# Shaping a minibinder against a ParB/Srx family protein

The target is a ParB/Srx family N-terminal domain-containing protein from Enterobacteriaceae.

Target sequence: KAKAPKKASSKKITKAQEAALKIALEAAAVEYVPLSDLVKSPLNVRSIPYSVDSVRGLADSIETLGLLQNPIVHTLADGQSGVAAGGRRLTALQLLAQEGRLAADHTVMVKRVSDDIAALASVAE

Starting minibinder sequence: NLPEEFIRKVKENPELLREAVRILEEKEPETAEEMEKILSKVLSKYGFDLKSEIKNMSENRKKMFLAKLVISIFPAARALQQ

A model of the two together, with the target as the first chain:
Amino acid sequence: KAKAPKKASSKKITKAQEAALKIALEAAAVEYVPLSDLVKSPLNVRSIPYSVDSVRGLADSIETLGLLQNPIVHTLADGQSGVAAGGRRLTALQLLAQEGRLAADHTVMVKRVSDDIAALASVAE
Amino acid sequence: NLPEEFIRKVKENPELLREAVRILEEKEPETAEEMEKILSKVLSKYGFDLKSEIKNMSENRKKMFLAKLVISIFPAARALQQ
């Protein structure tokens, strides 16, 4: 799959930062966290509401294929796990739970990272 | 957290971060080994021995340390422009 390199992205992280983030996420601890303990991170720079139609399609995909990418979390001051990258996936999981298609205490496989890596991950998404 | 000696070298030699940024942007390293090689070369010019700092780290800790260093260099360089 060829990437078009001609992009003056408004979402500015360098190629070196992109590679470093990938390395950090690969080295990060894998954890299983109950869905009820996952919240949207304050670091999440996206404030645009997710459309019901777009989230429903993703929810259906997750139910059929499973969650193919782990949400990126960091530990908040109150001890909760803040999702810095993967907000659409969190919303889709919550929709599945609300509809009884997923257990309310379903455990989610996540990658836990430090605040600085979470901040970069939130911008890179 | 970054080593205290690294922070001191940066404060004494602001050009260190600018050189690191330039080389990281030019070379676009993709592996921890490539990052280590680049950073070791740049930092040694300013008397910081990166190899010594990471010699006792496991492979995963070394990767995380190097990745965090690369990630932090860009905002640190930006902050010094003020």

Every structure and every effect on binding described here comes from computational prediction, and none has been measured.

## Facing the target's alanine-rich helix

Does A32L+M64W make the binder stick better to the target? No, it makes predicted binding far worse than in the starting design. Binder M64, on helix 5, lies against target A24, A27 and A28, while binder A32, on helix 3, just grazes target I23. With both enlarged, the binder can no longer be placed reliably. Crowding is a plausible cause, although this candidate cannot tell us which mutation is responsible.

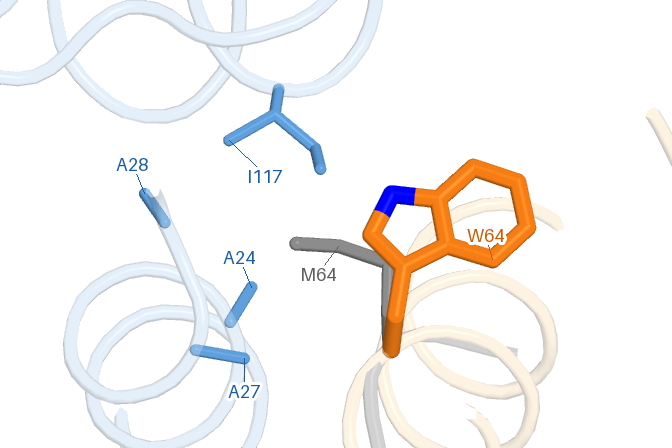
M64W beside target A24, A27, A28 and I117, with the old side chain in gray, the new one in orange and target residues in blue. Here and below, any dashes link polar atoms that lie close in one sampled model; the text follows the consensus of the predictions, so the two can differ.

Is there any binding penalty from V70Y? Yes, a large one is predicted. Binder V70, also on helix 5, rests on target A16 and A20, and the tyrosine version yields no trustworthy complex. Alanines let a neighboring helix come very close, so a gap that suits valine probably has no room for an aromatic ring.

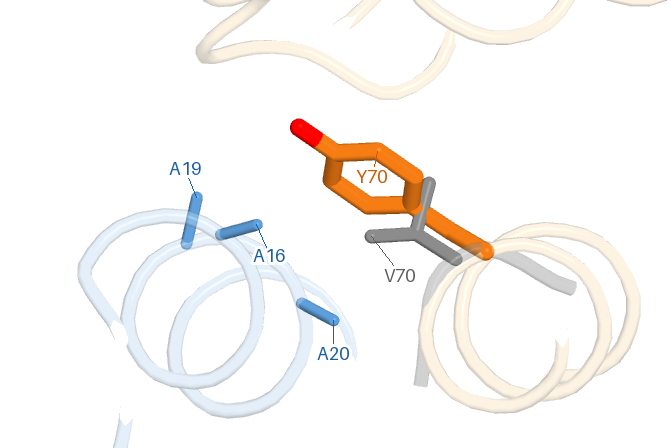
V70Y with target A16, A19 and A20.

True or false: compared with the running best, A67L changes binding very little? False; predicted binding deteriorates sharply. Binder A67 sits on helix 5 directly against target A20 and A24, methyl group to methyl group. With leucine there, no dependable binding arrangement emerges, which suggests that the extra carbons hold the two helices apart.

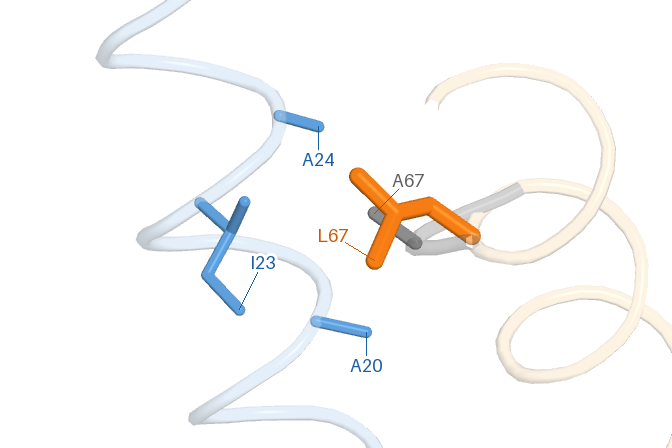
A67L with target A20, I23 and A24.

Will M35W let the binder engage the target more strongly? No, less strongly, according to the prediction. From binder helix 3, tryptophan covers the same target residues as methionine: A19, A20 and I23. Elsewhere, however, binder E28 leaves target K15, and binder I71 loses its backbone hydrogen bond to target Q17. The rigid ring may shift the whole binder where flexible methionine could adapt.

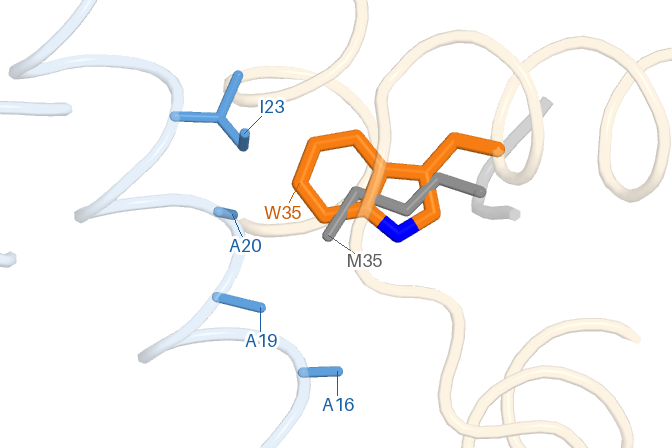
M35W with target A16, A19, A20 and I23.

Does L24K+A67V confer improved recognition of the target? No, modelled recognition worsens greatly, and the starting design remains the running best. Binder L24, on helix 2, only brushes target A16, whereas binder A67 fits against target A20 and A24. The mutated complex is too uncertain for us to read new contacts. Even valine may be too big at position 67, but putting a charge in place of leucine could also do harm.

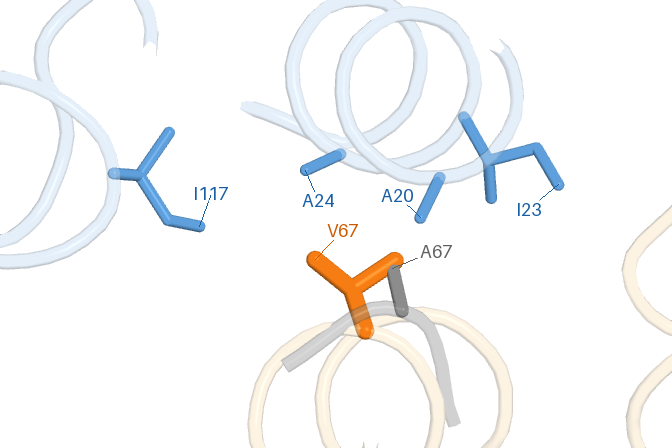
A67V, with the variant laid onto the earlier design's pose, beside target A20, I23, A24 and I117.

## Around the ends of the target helix

How does N1S+N60Q change affinity for the target? The prediction is that it raises it, and both mutations enter the running best. Binder position 1 has no lasting target contact either way. On binder helix 5, Q60 keeps the packing that N60 has with target A27 and adds a hydrogen bond to that residue's backbone, plausibly through its longer reach.

The interface also resettles. Binder I71 picks up target D116 and I117, and binder S72 hydrogen-bonds to D116. In exchange, binder V70 leaves target A16, and I71 gives up its backbone bond to target Q17. Q60 looks the likelier contributor, but neither mutation is tested alone.

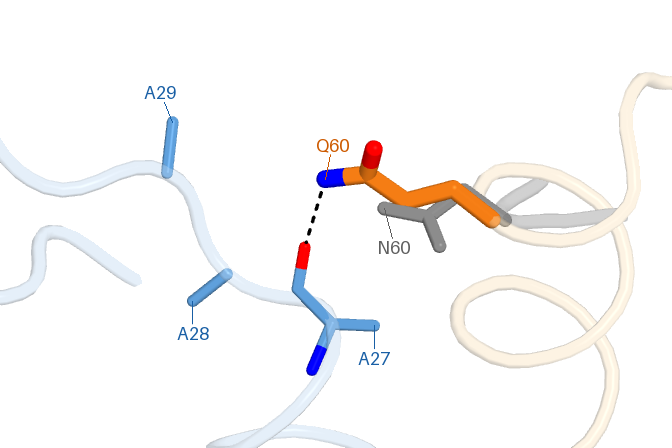
N60Q with target A27, A28 and A29.

Does L24H help the binder hold on to the target? No, it makes computed binding much worse. The light touch of binder L24 on target A16 disappears, as does the hydrogen bond from binder S72 to target D116. These changes hardly explain so large a loss. Perhaps leucine supports the binder's own helical packing in a way that the more polar histidine cannot.

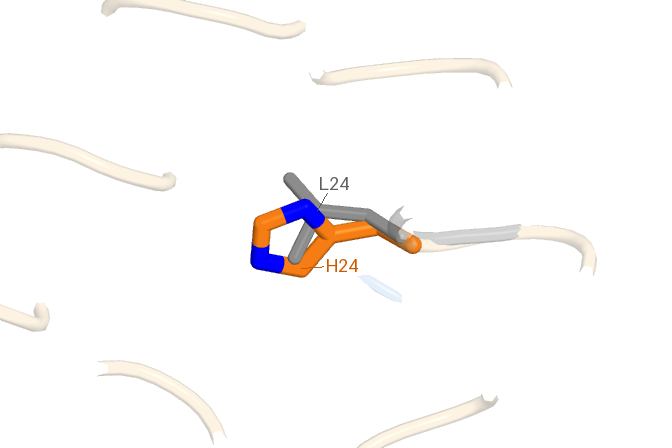
L24H, with the old binder laid onto the new pose and no target residue close enough to be drawn.

## The target's S114 to L120 patch and the helix beside it

Does E25L+K68V carry a binding penalty? None is predicted, and no real bonus either, so the running best stands. On binder helix 2, L25 settles against target T14, which glutamate only skims. On helix 5, V68 exchanges lysine's faint contact with target S114 for packing against target I117.

Binder V70 also regains target A16, while binder I71 recovers its backbone bond to target Q17 and loses target D116. New contacts, as we see here, need not add up to a better design.

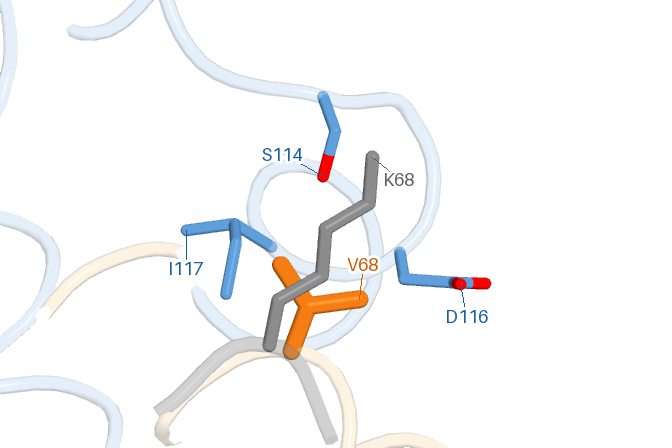
K68V with target S114, D116 and I117.

Is it true that E25H+I71F leaves binding much as it is? It is false; modelled binding deteriorates severely. Binder I71, on helix 5, spans target A20, D116, I117 and L120, but phenylalanine keeps only L120. Binder A67 also loses target I23, and binder S72 loses its bond to D116.

Gains for binder H25 on target T14 and binder V70 on target A16 do not compensate. Branched isoleucine seems to fit between the two target helices better than a flat ring, though E25H may share the blame.

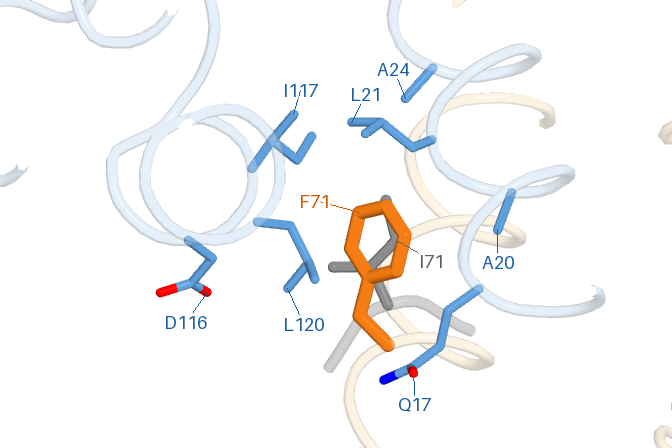
I71F with target Q17, A20, L21, A24, D116, I117 and L120.

Will E26K+E30V give the binder a stronger grip? No, the expected grip is about as strong, and neither mutation is kept. Binder position 26, on helix 2, makes no persistent target contact with either charge. Binder position 30, in a loop, skims target A19 and I23 as glutamate or valine. Both appear too peripheral for these changes to matter.

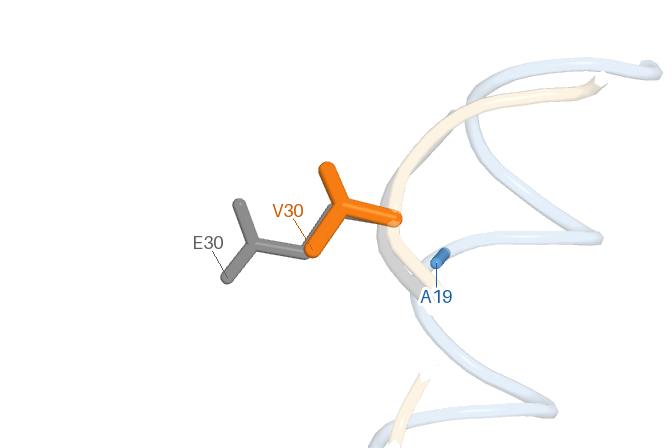
E30V with target A19.

Does A67W+F74Q improve recognition of the target? No, predicted recognition is far poorer. In the running best, binder A67 nestles among target A20, I23 and A24, and binder F74, further along helix 5, covers target A16 and Q17. The candidate finds no convincing position on the target. Tryptophan probably overfills a tight space, while glutamine removes an aromatic surface, and we cannot separate the two effects.

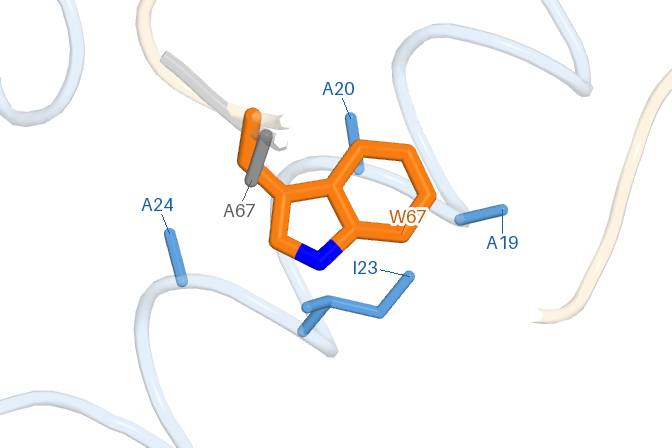
A67W, with the variant laid onto the earlier design's pose, beside target A19, A20, I23 and A24.

What does K68Q do to affinity? It is predicted to raise it, and Q68 joins the running best. Where binder K68 scarcely reaches target S114, glutamine hydrogen-bonds to it and also lies against target I117. This is a lone mutation, so it earns the credit. Valine, tried alongside E25L, reaches I117 without a net gain, which hints that the amide's hydrogen bond is the useful addition.

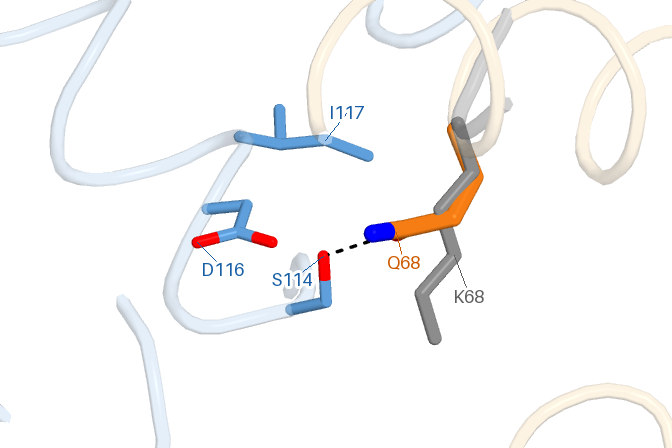
K68Q with target S114, D116 and I117.

## Target D116 and the alanine face

Does K11E+Q68Y make the binder stick better? No, predicted binding becomes far worse. Binder K11, on helix 1, forms a salt bridge with target D116; glutamate loses that contact and carries the same charge as the aspartate. Binder Y68 leans on D116, abandoning both the bond to target S114 and the packing with target I117.

Other contacts shift too. Binder A32 and K63 gain target I23, and K63 gains target A27, while binder M64, A67 and I71 lose target A28, I23 and D116, respectively. Either mutation could account for the decline, since each removes a polar interaction.

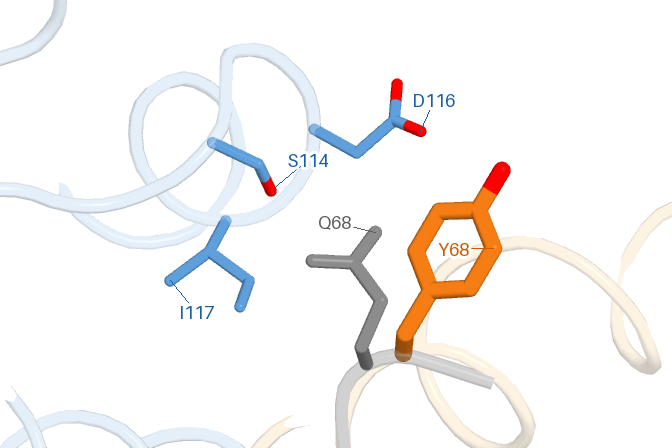
Q68Y with target S114, D116 and I117.

Any binding penalty from E5D+P75A? None; the prediction shows a bonus, and both mutations pass into the running best. Binder position 5, on helix 1, has no stable target contact before or after. Binder A75 lightly touches target D116, where proline has no regular partner. So small a contact does not explain the gain. Replacing proline may steady helix 5 by restoring a backbone hydrogen-bond donor, but a contribution from E5D cannot be excluded.

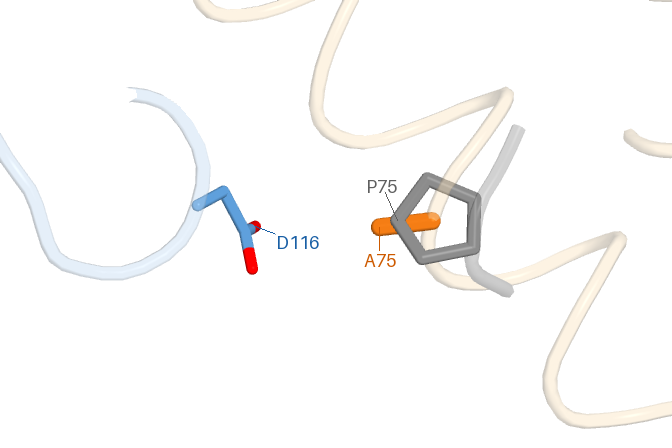
P75A with target D116.

True or false: E30D+M64L makes very little difference to binding? True, as far as the prediction goes, and the running best is unchanged. Binder D30 grazes target A19 and I23 just as glutamate does. Binder L64 holds on to target A24 but lacks methionine's reach to target A27 and A28. Those outer contacts seem dispensable, at least in this pairing.

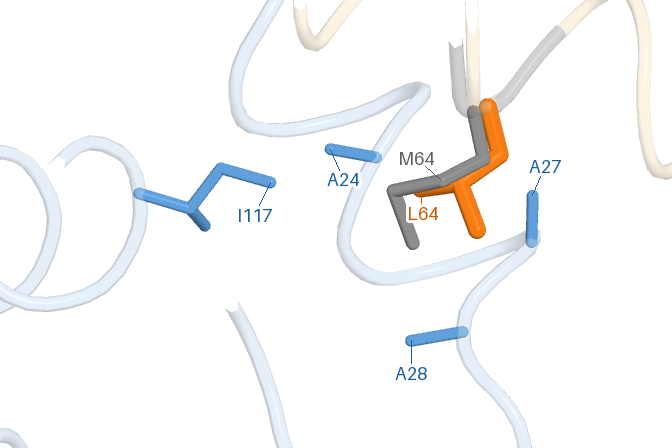
M64L with target A24, A27, A28 and I117.

Will K11R let the binder engage the target more strongly? No, about as strongly in the computed complex, so lysine stays. Both side chains at binder position 11 form a salt bridge with target D116. The shared positive charge presumably matters more than the shape of the group carrying it.

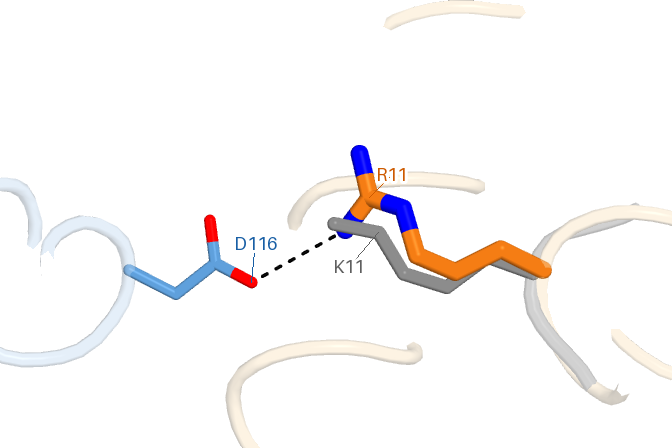
K11R with target D116.

Does A67F+A75R confer better recognition of the target? No, recognition is expected to worsen greatly. Binder A67 fits closely against target A20, I23 and A24, and binder A75 brushes target D116; after mutation, no credible complex is found. Arginine could in principle pair with the aspartate, but we have no evidence that it does. Its effect is not isolated, and the result matches every other candidate that enlarges position 67.

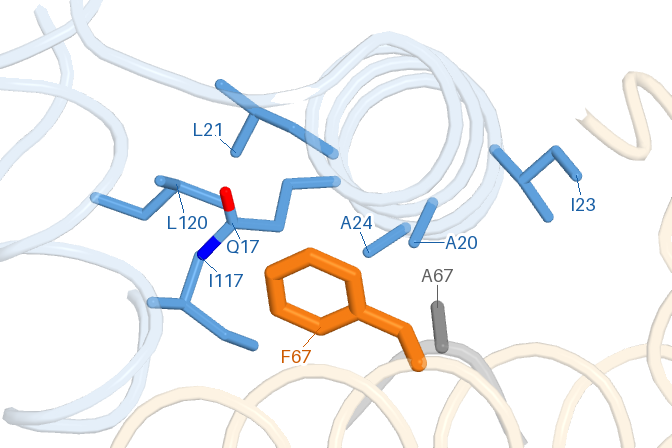
A67F with target Q17, A20, L21, I23, A24, I117 and L120.

## The whole interface

The best design overall carries N1S+E5D+N60Q+K68Q+P75A. It is predicted to bind far better than the starting design, and its interface is modelled with confidence.

Final minibinder sequence: SLPEDFIRKVKENPELLREAVRILEEKEPETAEEMEKILSKVLSKYGFDLKSEIKNMSEQRKKMFLAQLVISIFAAARALQQ

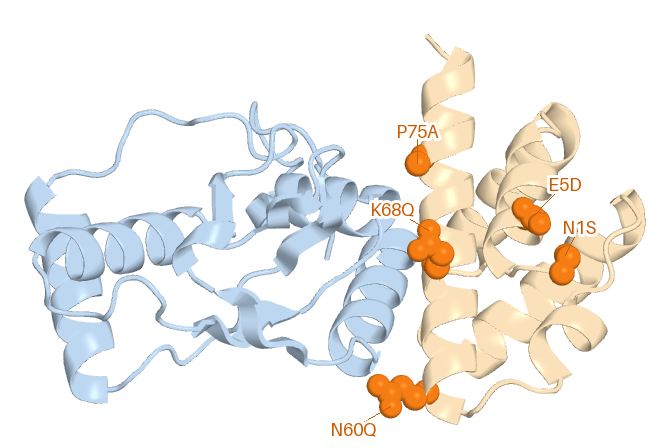
The whole final complex, with the target in pale blue, the binder in pale orange and the side chains that differ from the start as orange spheres.

So what does this target want from a binder? The predictions favor a close, nonpolar fit along its alanine-rich helix, supplied mostly by binder helix 5. Binder position 67 is best left as alanine against target A20, I23 and A24, with compact V70 nearby and branched I71 bridging target A20 and the patch of D116, I117 and L120. Flexible binder M35 and M64 flank this core, with leucine apparently tolerated at 64. Binder F74 covers target A16 and Q17, though its importance is never tested alone.

Around that core, the predictions favor well-placed polar groups: binder Q68 bonding to target S114, and binder S72 and a positive side chain at 11 meeting target D116. Binder Q60 and A75 each arrive in a favorable pair of mutations, although Q60's bond to target A27 is not among the final design's main contacts.

The predictions argue against extra bulk at binder positions 67 and 70, tryptophan at 35, and polar replacements for binder L24, however slight its target contact. On the weaker evidence of paired mutations, they also discourage aromatic rings at binder positions 64, 68 and 71 and a negative charge at 11.